Scientist: The target is a DNA-binding MarR family transcriptional regulator from Bacteroidota.

Target sequence: MKEKQKTIQDIRAFNRYYTRLLGLLDDHLLDSTYSLSEVRVLYEINAQQPVSASEVIAAMGIDKGYLSRVLKQFEKDKLIAKQVSGEDARVTLISLTPKGALLFNELNAASEEQITTLINKLSKEERQQLVDHMQSIKNLLGGDR

Starting minibinder sequence: MTRKQRFFARRRAERRARIRELEARLRRLERSGGGNDEEIDAIEAEIRELDRQNEEDQILQAL

Here is the predicted structure of the unmutated complex.
């Protein structure tokens, strides 16, 4: 009981530190154009395109209604194009337009720059240690249990 | 359910109810034809802001 409570407190303290470190609630990452979740959807489309909405939902575990609204906005902004699947006419496949790809590249470069700033003062060995610890977190919390 | 969990659950439910109301209004306006573009844009913007606030709450709940 006391051990479990201490663990919970430590994880929550890490969450407060890490969200601040990454600026996840700062306006710099949520500049007036797109939200964090909208950017995550864009990244998922880039990684899997041509991709169906069902495949995006499965990969991200996000609400279907929410995804539908994000895709509508992306189509209105000309960031994505939809095509009927040649294999199954009931399936619509999503891909980035050239404008969507340009936006993805700009956001990806900004993200790489942020990470570079965070790790810049670390040695090669410390960078590897950081990655190993993050992988351990994924293994402990993200497994098929 | 804890007090923190009830607080965030209530906010999420309220925003989702508002989104459903706005979506129903949006469907009606889209069926009625032209002349409603500004109202449609305003409704879509409000829905998008409600979605953004729900995302922010998800992060805050983890803290």
């Amino acid at each position: 009981m006391k051990e479990k409570q201490k663990t919970i407190q430590d994880i929550r303290a890490f969450n407060r530190y890490y969200t601040r470190l990454l600026g996840l609630l700062d306006d710099h990452l949520l500049d007036s154009t797109y939200s964090l979740s909208e950017v995550r959807v864009l990244y998922e489309i880039n990684a899997q395109q041509p991709v169906s909405a069902s495949e995006v939902i499965a990969a991200m575990g996000i609400d279907k209604g929410y995804l539908s609204r994000v895709l509508k906005q992306f189509e209105k902004d000309k960031l994505i194009a939809k095509q009927v699947s040649g294999e199954d006419a009931r399936v619509t496949l999503i891909s980035l337009t050239p404008k969507g790809a340009l936006l993805f590249n700009e956001l990806n470069a900004a993200s790489e720059e942020q990470i570079t700033t965070l790790i810049n003062k670390l040695s090669k060995e410390e960078r590897q240690q950081l990655v190993d610890h993050m992988q351990s977190i994924k293994n402990l919390l993200g497994g098929d249990r | 359910m804890t007090r923190k969990q009830r607080f965030f659950a209530r906010r999420r439910a309220e925003r989702r109810a508002r989104i459903r109301e706005l979506e129903a209004r949006l469907r009606r306006l889209e069926r009625s034809g032209g002349g409603n573009d500004e109202e449609i844009d305003a409704i879509e913007a409000e829905i998008r802001e409600l979605d953004r606030q729900n995302e922010e709450d998800q992060i805050l709940q983890a803290l």

Colleague: The structures and binding effects are computed, not measured, and may be mistaken.

Scientist: What does E23L, in the binder's first helix, do?

Colleague: Predicted binding is greatly reduced. Binder Glu23 forms a salt bridge with target Arg69, and with leucine there the binder can't be placed reliably on the target. Leucine has no charge to offer the arginine, which suggests that this pairing helps anchor the complex.

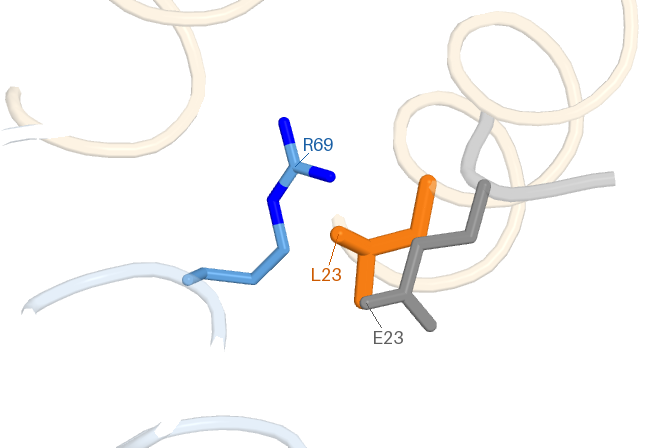
E23L and target Arg69, with the old side chain in gray, the new one in orange and the target residue in blue. These views use one predicted model apiece and draw its polar contacts as dashes; some don't hold up in repeat predictions, and the text doesn't count them.

Scientist: And E56S, in the second helix?

Colleague: That is predicted to be neutral. Binder Glu56 only grazes target Leu25, and serine makes no lasting contact, so little seems to be lost or gained. The starting sequence remains the working design.

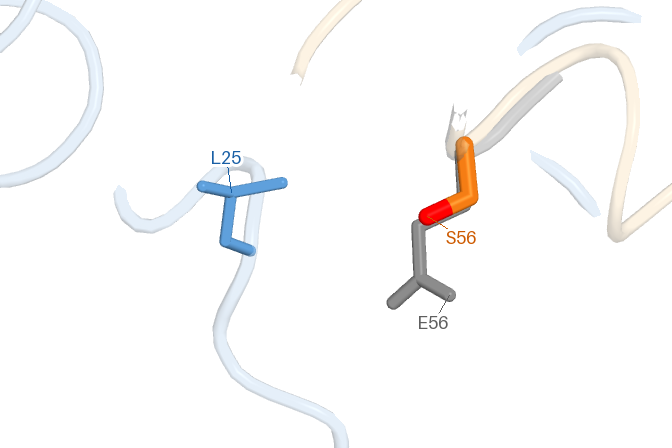
E56S near target Leu25.

Scientist: What about reversing a charge on that helix with D41K?

Colleague: It comes out behind in the prediction. Binder Asp41 has a salt bridge to target Lys76, whereas the new lysine finds no stable partner, plausibly because the two positive side chains avoid each other. Binder Arg48 also stops resting against target Gln73.

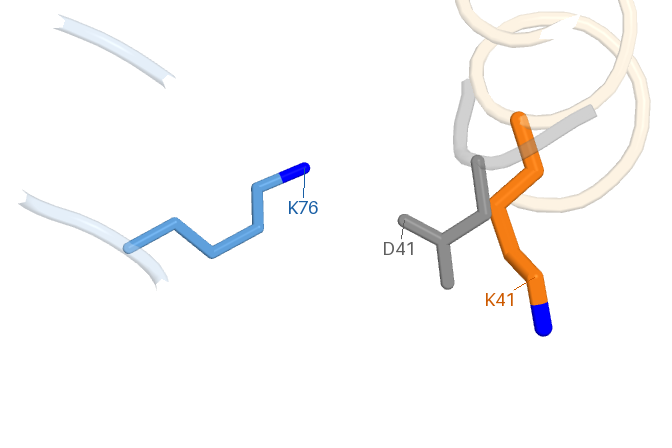
D41K with target Lys76.

Scientist: How does a candidate combining E44Q, I47W, D51G and E55S fare?

Colleague: It is predicted to impair binding severely. On the binder's second helix, Glu44 pairs with target Lys72 and Lys76, and Ile47 brushes target Arg69. Binder Asp51 bridges to that arginine and lies against target Tyr66, while binder Glu55 hydrogen-bonds to target Ser35 and Ser37. With all four replaced, no dependable bound arrangement emerges, and the blame can't be assigned to any one mutation.

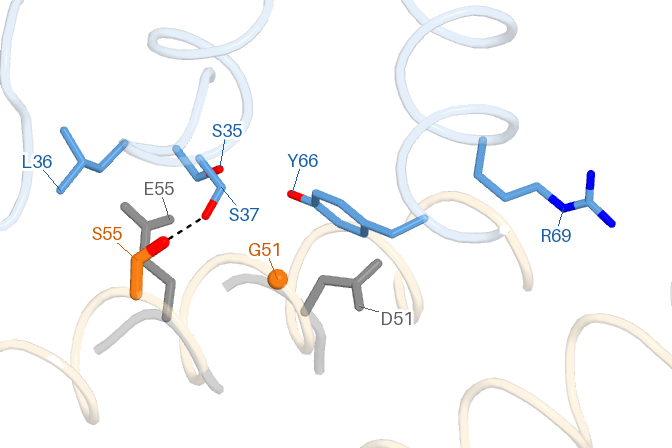
E55S and D51G with target Ser35, Leu36, Ser37, Tyr66 and Arg69.

Scientist: What happens with A62Y, near the binder's C-terminus?

Colleague: Predicted binding is essentially unchanged. Binder residue 62 hydrogen-bonds to target Asn15 through its backbone, which either amino acid can do. The ring adds no contact, and packing is lost between binder Arg48 and target Gln73, and between binder Leu63 and target Thr19. Alanine stays.

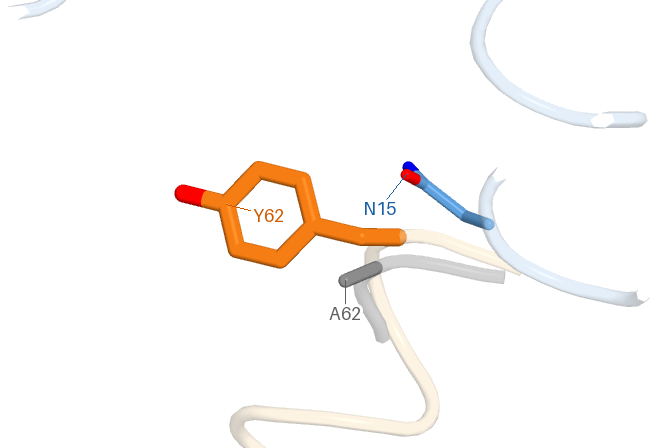
A62Y beside target Asn15.

Scientist: And D51I on its own?

Colleague: It is predicted to be strongly deleterious. Binder Asp51 both touches target Tyr66 and pairs with target Arg69, and the isoleucine candidate has no convincing docked position. A hydrophobic side chain might suit the tyrosine ring, but it probably leaves the arginine short of a needed countercharge.

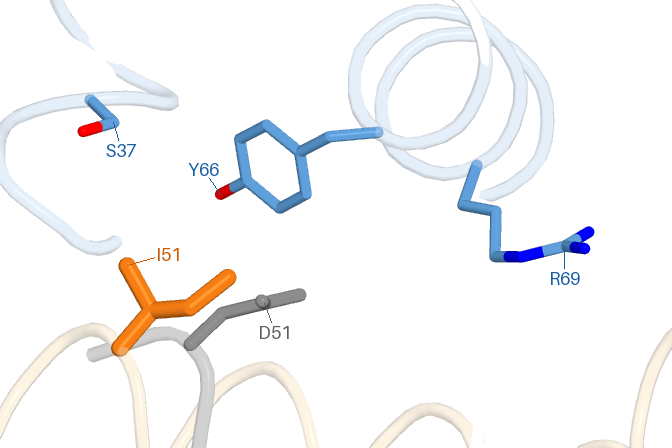
D51I among target Ser37, Tyr66 and Arg69.

Scientist: Back at binder position 56, what does E56R do?

Colleague: Predicted binding is improved, and this becomes the working design. The glutamate skimmed target Leu25, and the arginine holds no steady contact, so its own interactions don't explain the gain. The effect may be indirect: binder Arg52 now hydrogen-bonds to the backbone of target Ser32 and Thr33, and binder Leu60 settles against target Leu25.

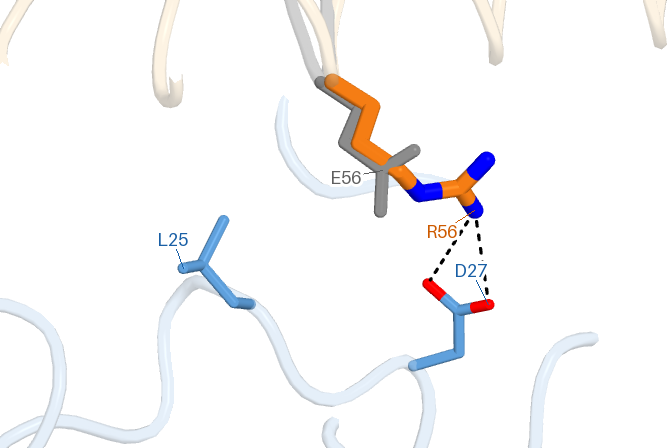
E56R with target Leu25 and Asp27.

Scientist: With that in place, how about E44M?

Colleague: It comes out ahead in the prediction and is carried forward too. The salt bridges from binder Glu44 to target Lys72 and Lys76 give way to methionine packing against both. Lysine has a long hydrocarbon stem, which a flexible, nonpolar side chain may suit. Binder Arg56 also now touches target Leu25 and hydrogen-bonds to its backbone, while binder Arg52 loses its bond to target Ser32.

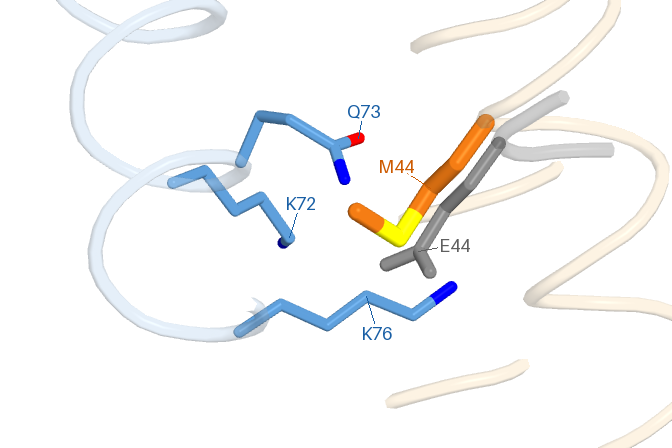
E44M with target Lys72, Gln73 and Lys76.

Scientist: One helical turn along, what is the effect of I47L?

Colleague: It is predicted to impair binding. Binder Ile47 hardly reaches target Arg69, whereas leucine presses against it. However, binder Ile19 loses its contact with that arginine, and binder Glu55 loses a hydrogen bond to the backbone of target Leu36. The differently branched side chain may gain its contact by disturbing others.

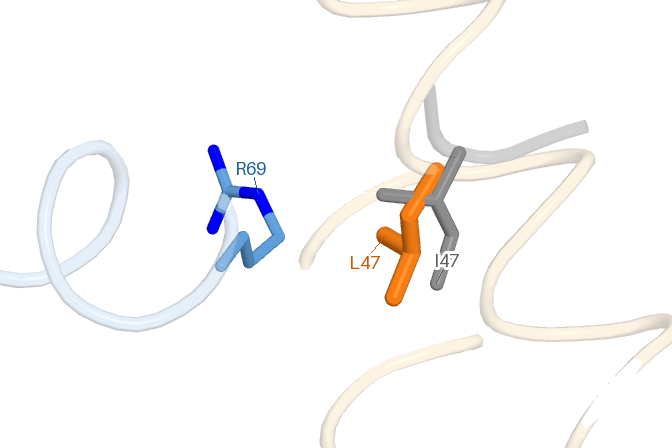
I47L next to target Arg69.

Scientist: What about K4E, I19P, E23Q and E55Q together?

Colleague: That candidate falls far behind in the prediction, with no trustworthy binding geometry. Binder Lys4 sits near the like charge of target Arg12, binder Ile19 and Glu23 both engage target Arg69, and binder Glu55 bonds to target Leu36 and Ser37. Proline could distort the first helix, and the glutamines remove negative charges, but these effects can't be separated.

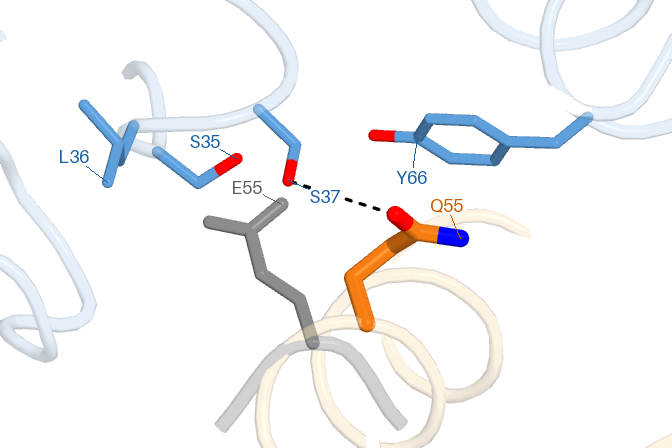
E55Q with target Ser35, Leu36, Ser37 and Tyr66.

Scientist: How does R48Q, midway along the second helix, turn out?

Colleague: Predicted binding is reduced. Binder Arg48 makes a salt bridge with target Glu38, hydrogen-bonds to the backbone of target Thr33 and leans on target Gln73. Glutamine, shorter and uncharged, keeps only the last of these. New packing between binder Ile47 and target Arg69 apparently doesn't compensate.

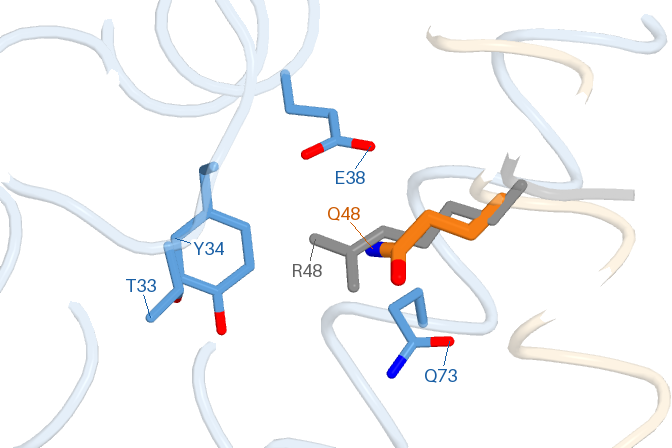
R48Q with target Thr33, Tyr34, Glu38 and Gln73.

Scientist: And R48L at the same position?

Colleague: It is predicted to be highly deleterious. The contacts change as they do with glutamine: target Gln73 is retained, while target Thr33 and Glu38 are lost. That doesn't account for the larger penalty, though leucine's inability to hydrogen-bond may be costly beside an acidic group.

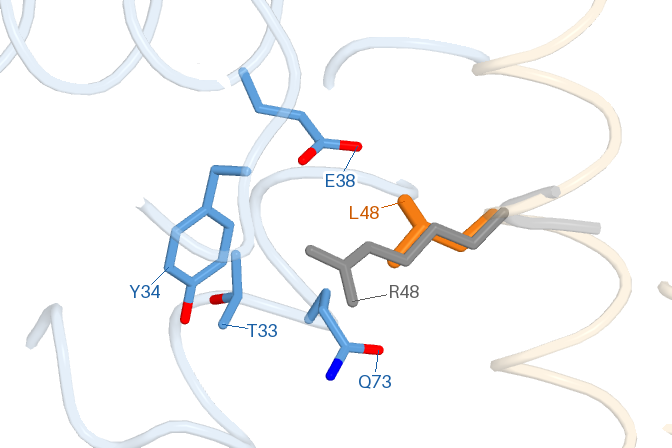
R48L with target Thr33, Tyr34, Glu38 and Gln73.

Scientist: What does an aromatic ring do in I47F?

Colleague: Predicted binding is sharply reduced. Phenylalanine lies against target Arg69, which isoleucine only brushed, and the surrounding contacts shift. Binder Ile19 leaves that arginine, binder Met44 trades target Lys72 for Gln73, and binder Arg48 moves its packing from target Gln73 to Glu38. Although binder Asp51 gains a hydrogen bond to target Ser35, the ring probably crowds the interface.

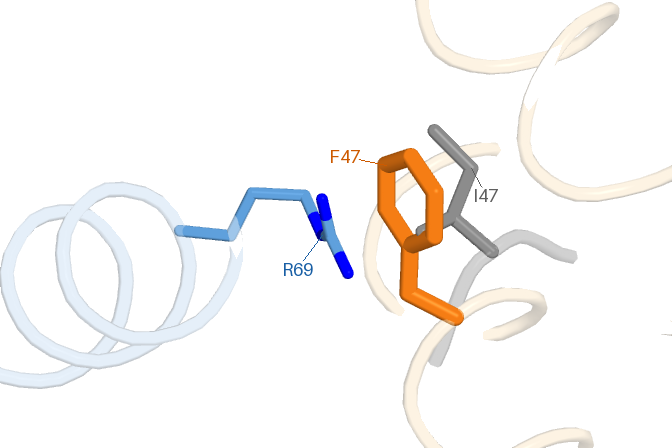
I47F beside target Arg69.

Scientist: How about the combination of E23R, D51E, E55I and I59V?

Colleague: It is predicted to impair binding greatly, and no clear bound position is found. The binder's acidic partners for target Arg69 are altered, one reversed in charge and one lengthened. Isoleucine can't make binder Glu55's side-chain hydrogen bonds, and valine shortens binder Ile59, which rests on target Leu24 and Leu25. Any of these could contribute.

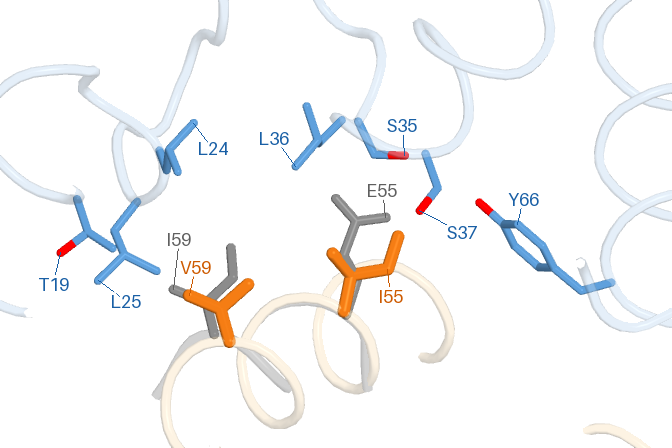
E55I and I59V, laid onto the earlier design's pose, with target Thr19, Leu24, Leu25, Ser35, Leu36, Ser37 and Tyr66.

Scientist: Near the binder's N-terminus, what does K4R do?

Colleague: The mutation is predicted to be neutral and isn't kept. Lysine and arginine both put a positive charge close to target Arg12, so the electrostatics presumably stay much the same.

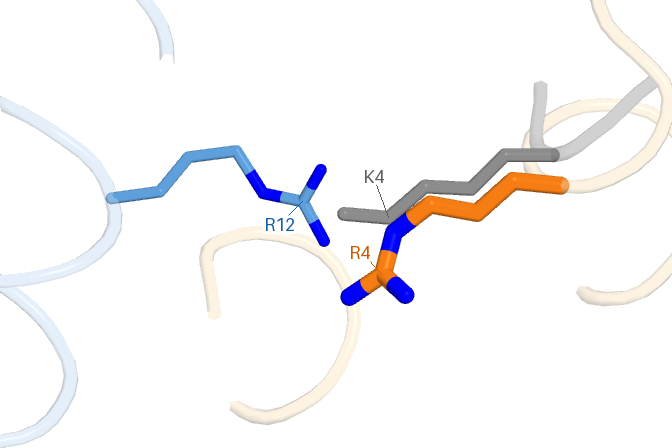
K4R near target Arg12.

Scientist: And E30R, toward the other end of the first helix?

Colleague: It is predicted to be deleterious. Binder Glu30 forms a salt bridge with target Lys72, and arginine replaces that attraction with neighboring positive charges. Binder Met44 also loses its hold on the same lysine, perhaps because repulsion shifts it.

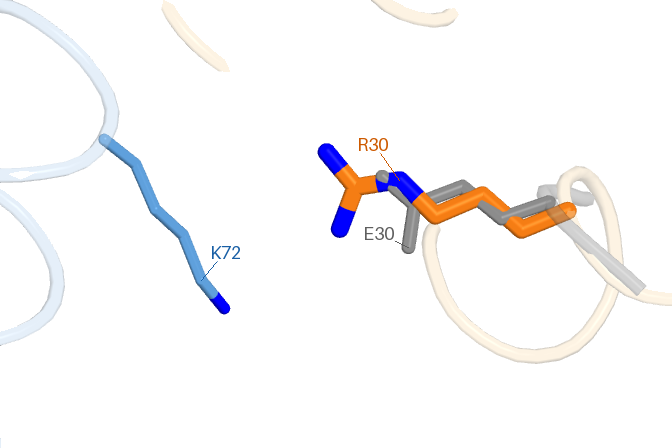
E30R with target Lys72.

Scientist: What comes of E23P, R48Y, D51W and E55S in one candidate?

Colleague: It comes out far behind in the prediction and can't be positioned with any certainty. The mutations remove both acids that pair with target Arg69, the arginine that pairs with target Glu38, and the glutamate that reaches target Leu36 and Ser37. A helical proline and two bulky rings may add strain, but no single cause is isolated.

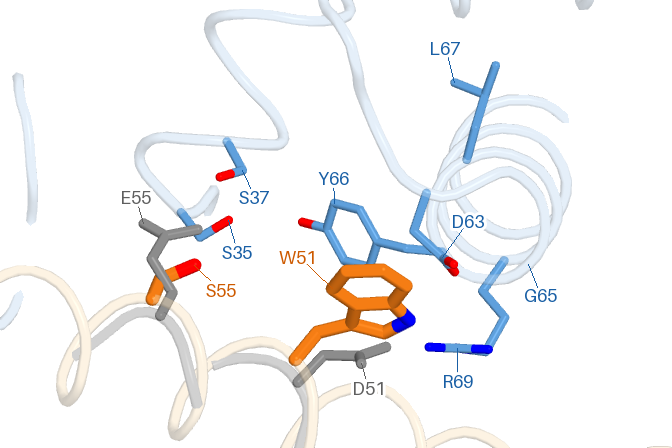
D51W and E55S, laid onto the earlier design's pose, with target residues including Ser35, Ser37, Tyr66 and Arg69.

Scientist: What comes of E21Q, R48Q, R52H and L60E together?

Colleague: The set is predicted to be beneficial and joins the working design. Binder Gln48 gives up arginine's salt bridge and its bond to target Thr33, but hydrogen-bonds to target Glu38 and still touches target Gln73. Binder Arg52 has no steady contact by this stage, whereas His52 fits against target Ser35 and Glu38 and hydrogen-bonds to the latter. Binder residue 21 has no lasting contact either way, and binder Glu60 only skims target Leu25, where leucine packed.

Elsewhere, binder Glu23 and Ile47 gain packing with target Arg69, and binder Leu26 with target Lys72. Binder Arg56 leaves target Leu25, and binder Glu55 no longer packs against target Leu36. Since R48Q alone reduces predicted binding, context matters. Binder Gln48 and His52 may cooperate around target Glu38, though no candidate tests that pair alone.

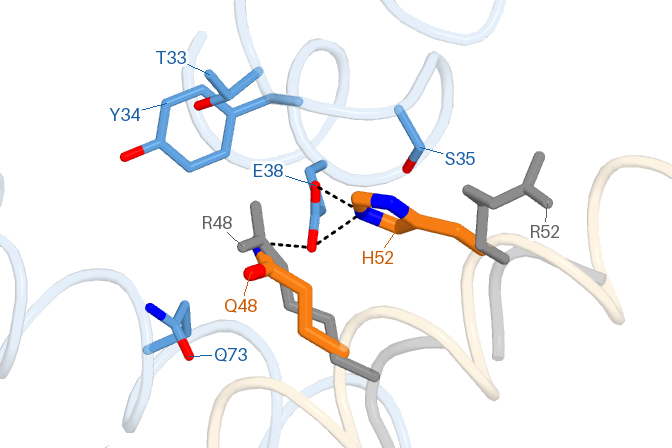
R48Q and R52H with target Thr33, Tyr34, Ser35, Glu38 and Gln73.

Scientist: Which design is best overall?

Colleague: That one, carrying E21Q, E44M, R48Q, R52H, E56R and L60E. It comes out far ahead of the start in the prediction, and its interface is modelled with confidence.

Final sequence: MTRKQRFFARRRAERRARIRQLEARLRRLERSGGGNDEEIDAIMAEIQELDHQNERDQIEQAL

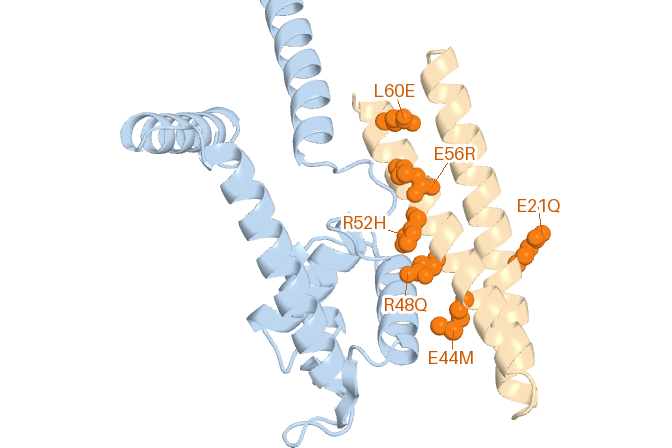
The whole final complex, with the target in pale blue, the binder in pale orange and side chains that differ from the start as orange spheres.

Scientist: So what does this target want from a binder?

Colleague: The predictions favor acidic side chains facing the target's basic helix. Binder Glu23 and Asp51, both paired with target Arg69, have the strongest support, followed by binder Glu30 and Asp41 near target Lys72 and Lys76. At binder position 44, though, methionine packing against those lysines is preferred to glutamate.

Around target Glu38, they favor hydrogen-bond donors: binder Arg48, or Gln48 with His52 as part of the final combination. At binder position 56 they prefer arginine, which ends up in a salt bridge with target Asp27. The modelled interface also includes binder Glu55 bonding to target Ser35 through Ser37, binder Ile59 against target Leu25, and binder Leu63 against target Asn15, Arg16 and Thr19, although none of these is mutated alone.

The changes to avoid in the binder, according to the predictions, are hydrophobic replacements at 23, 48 or 51, positive charges at 30 or 41, and leucine or phenylalanine in place of Ile47.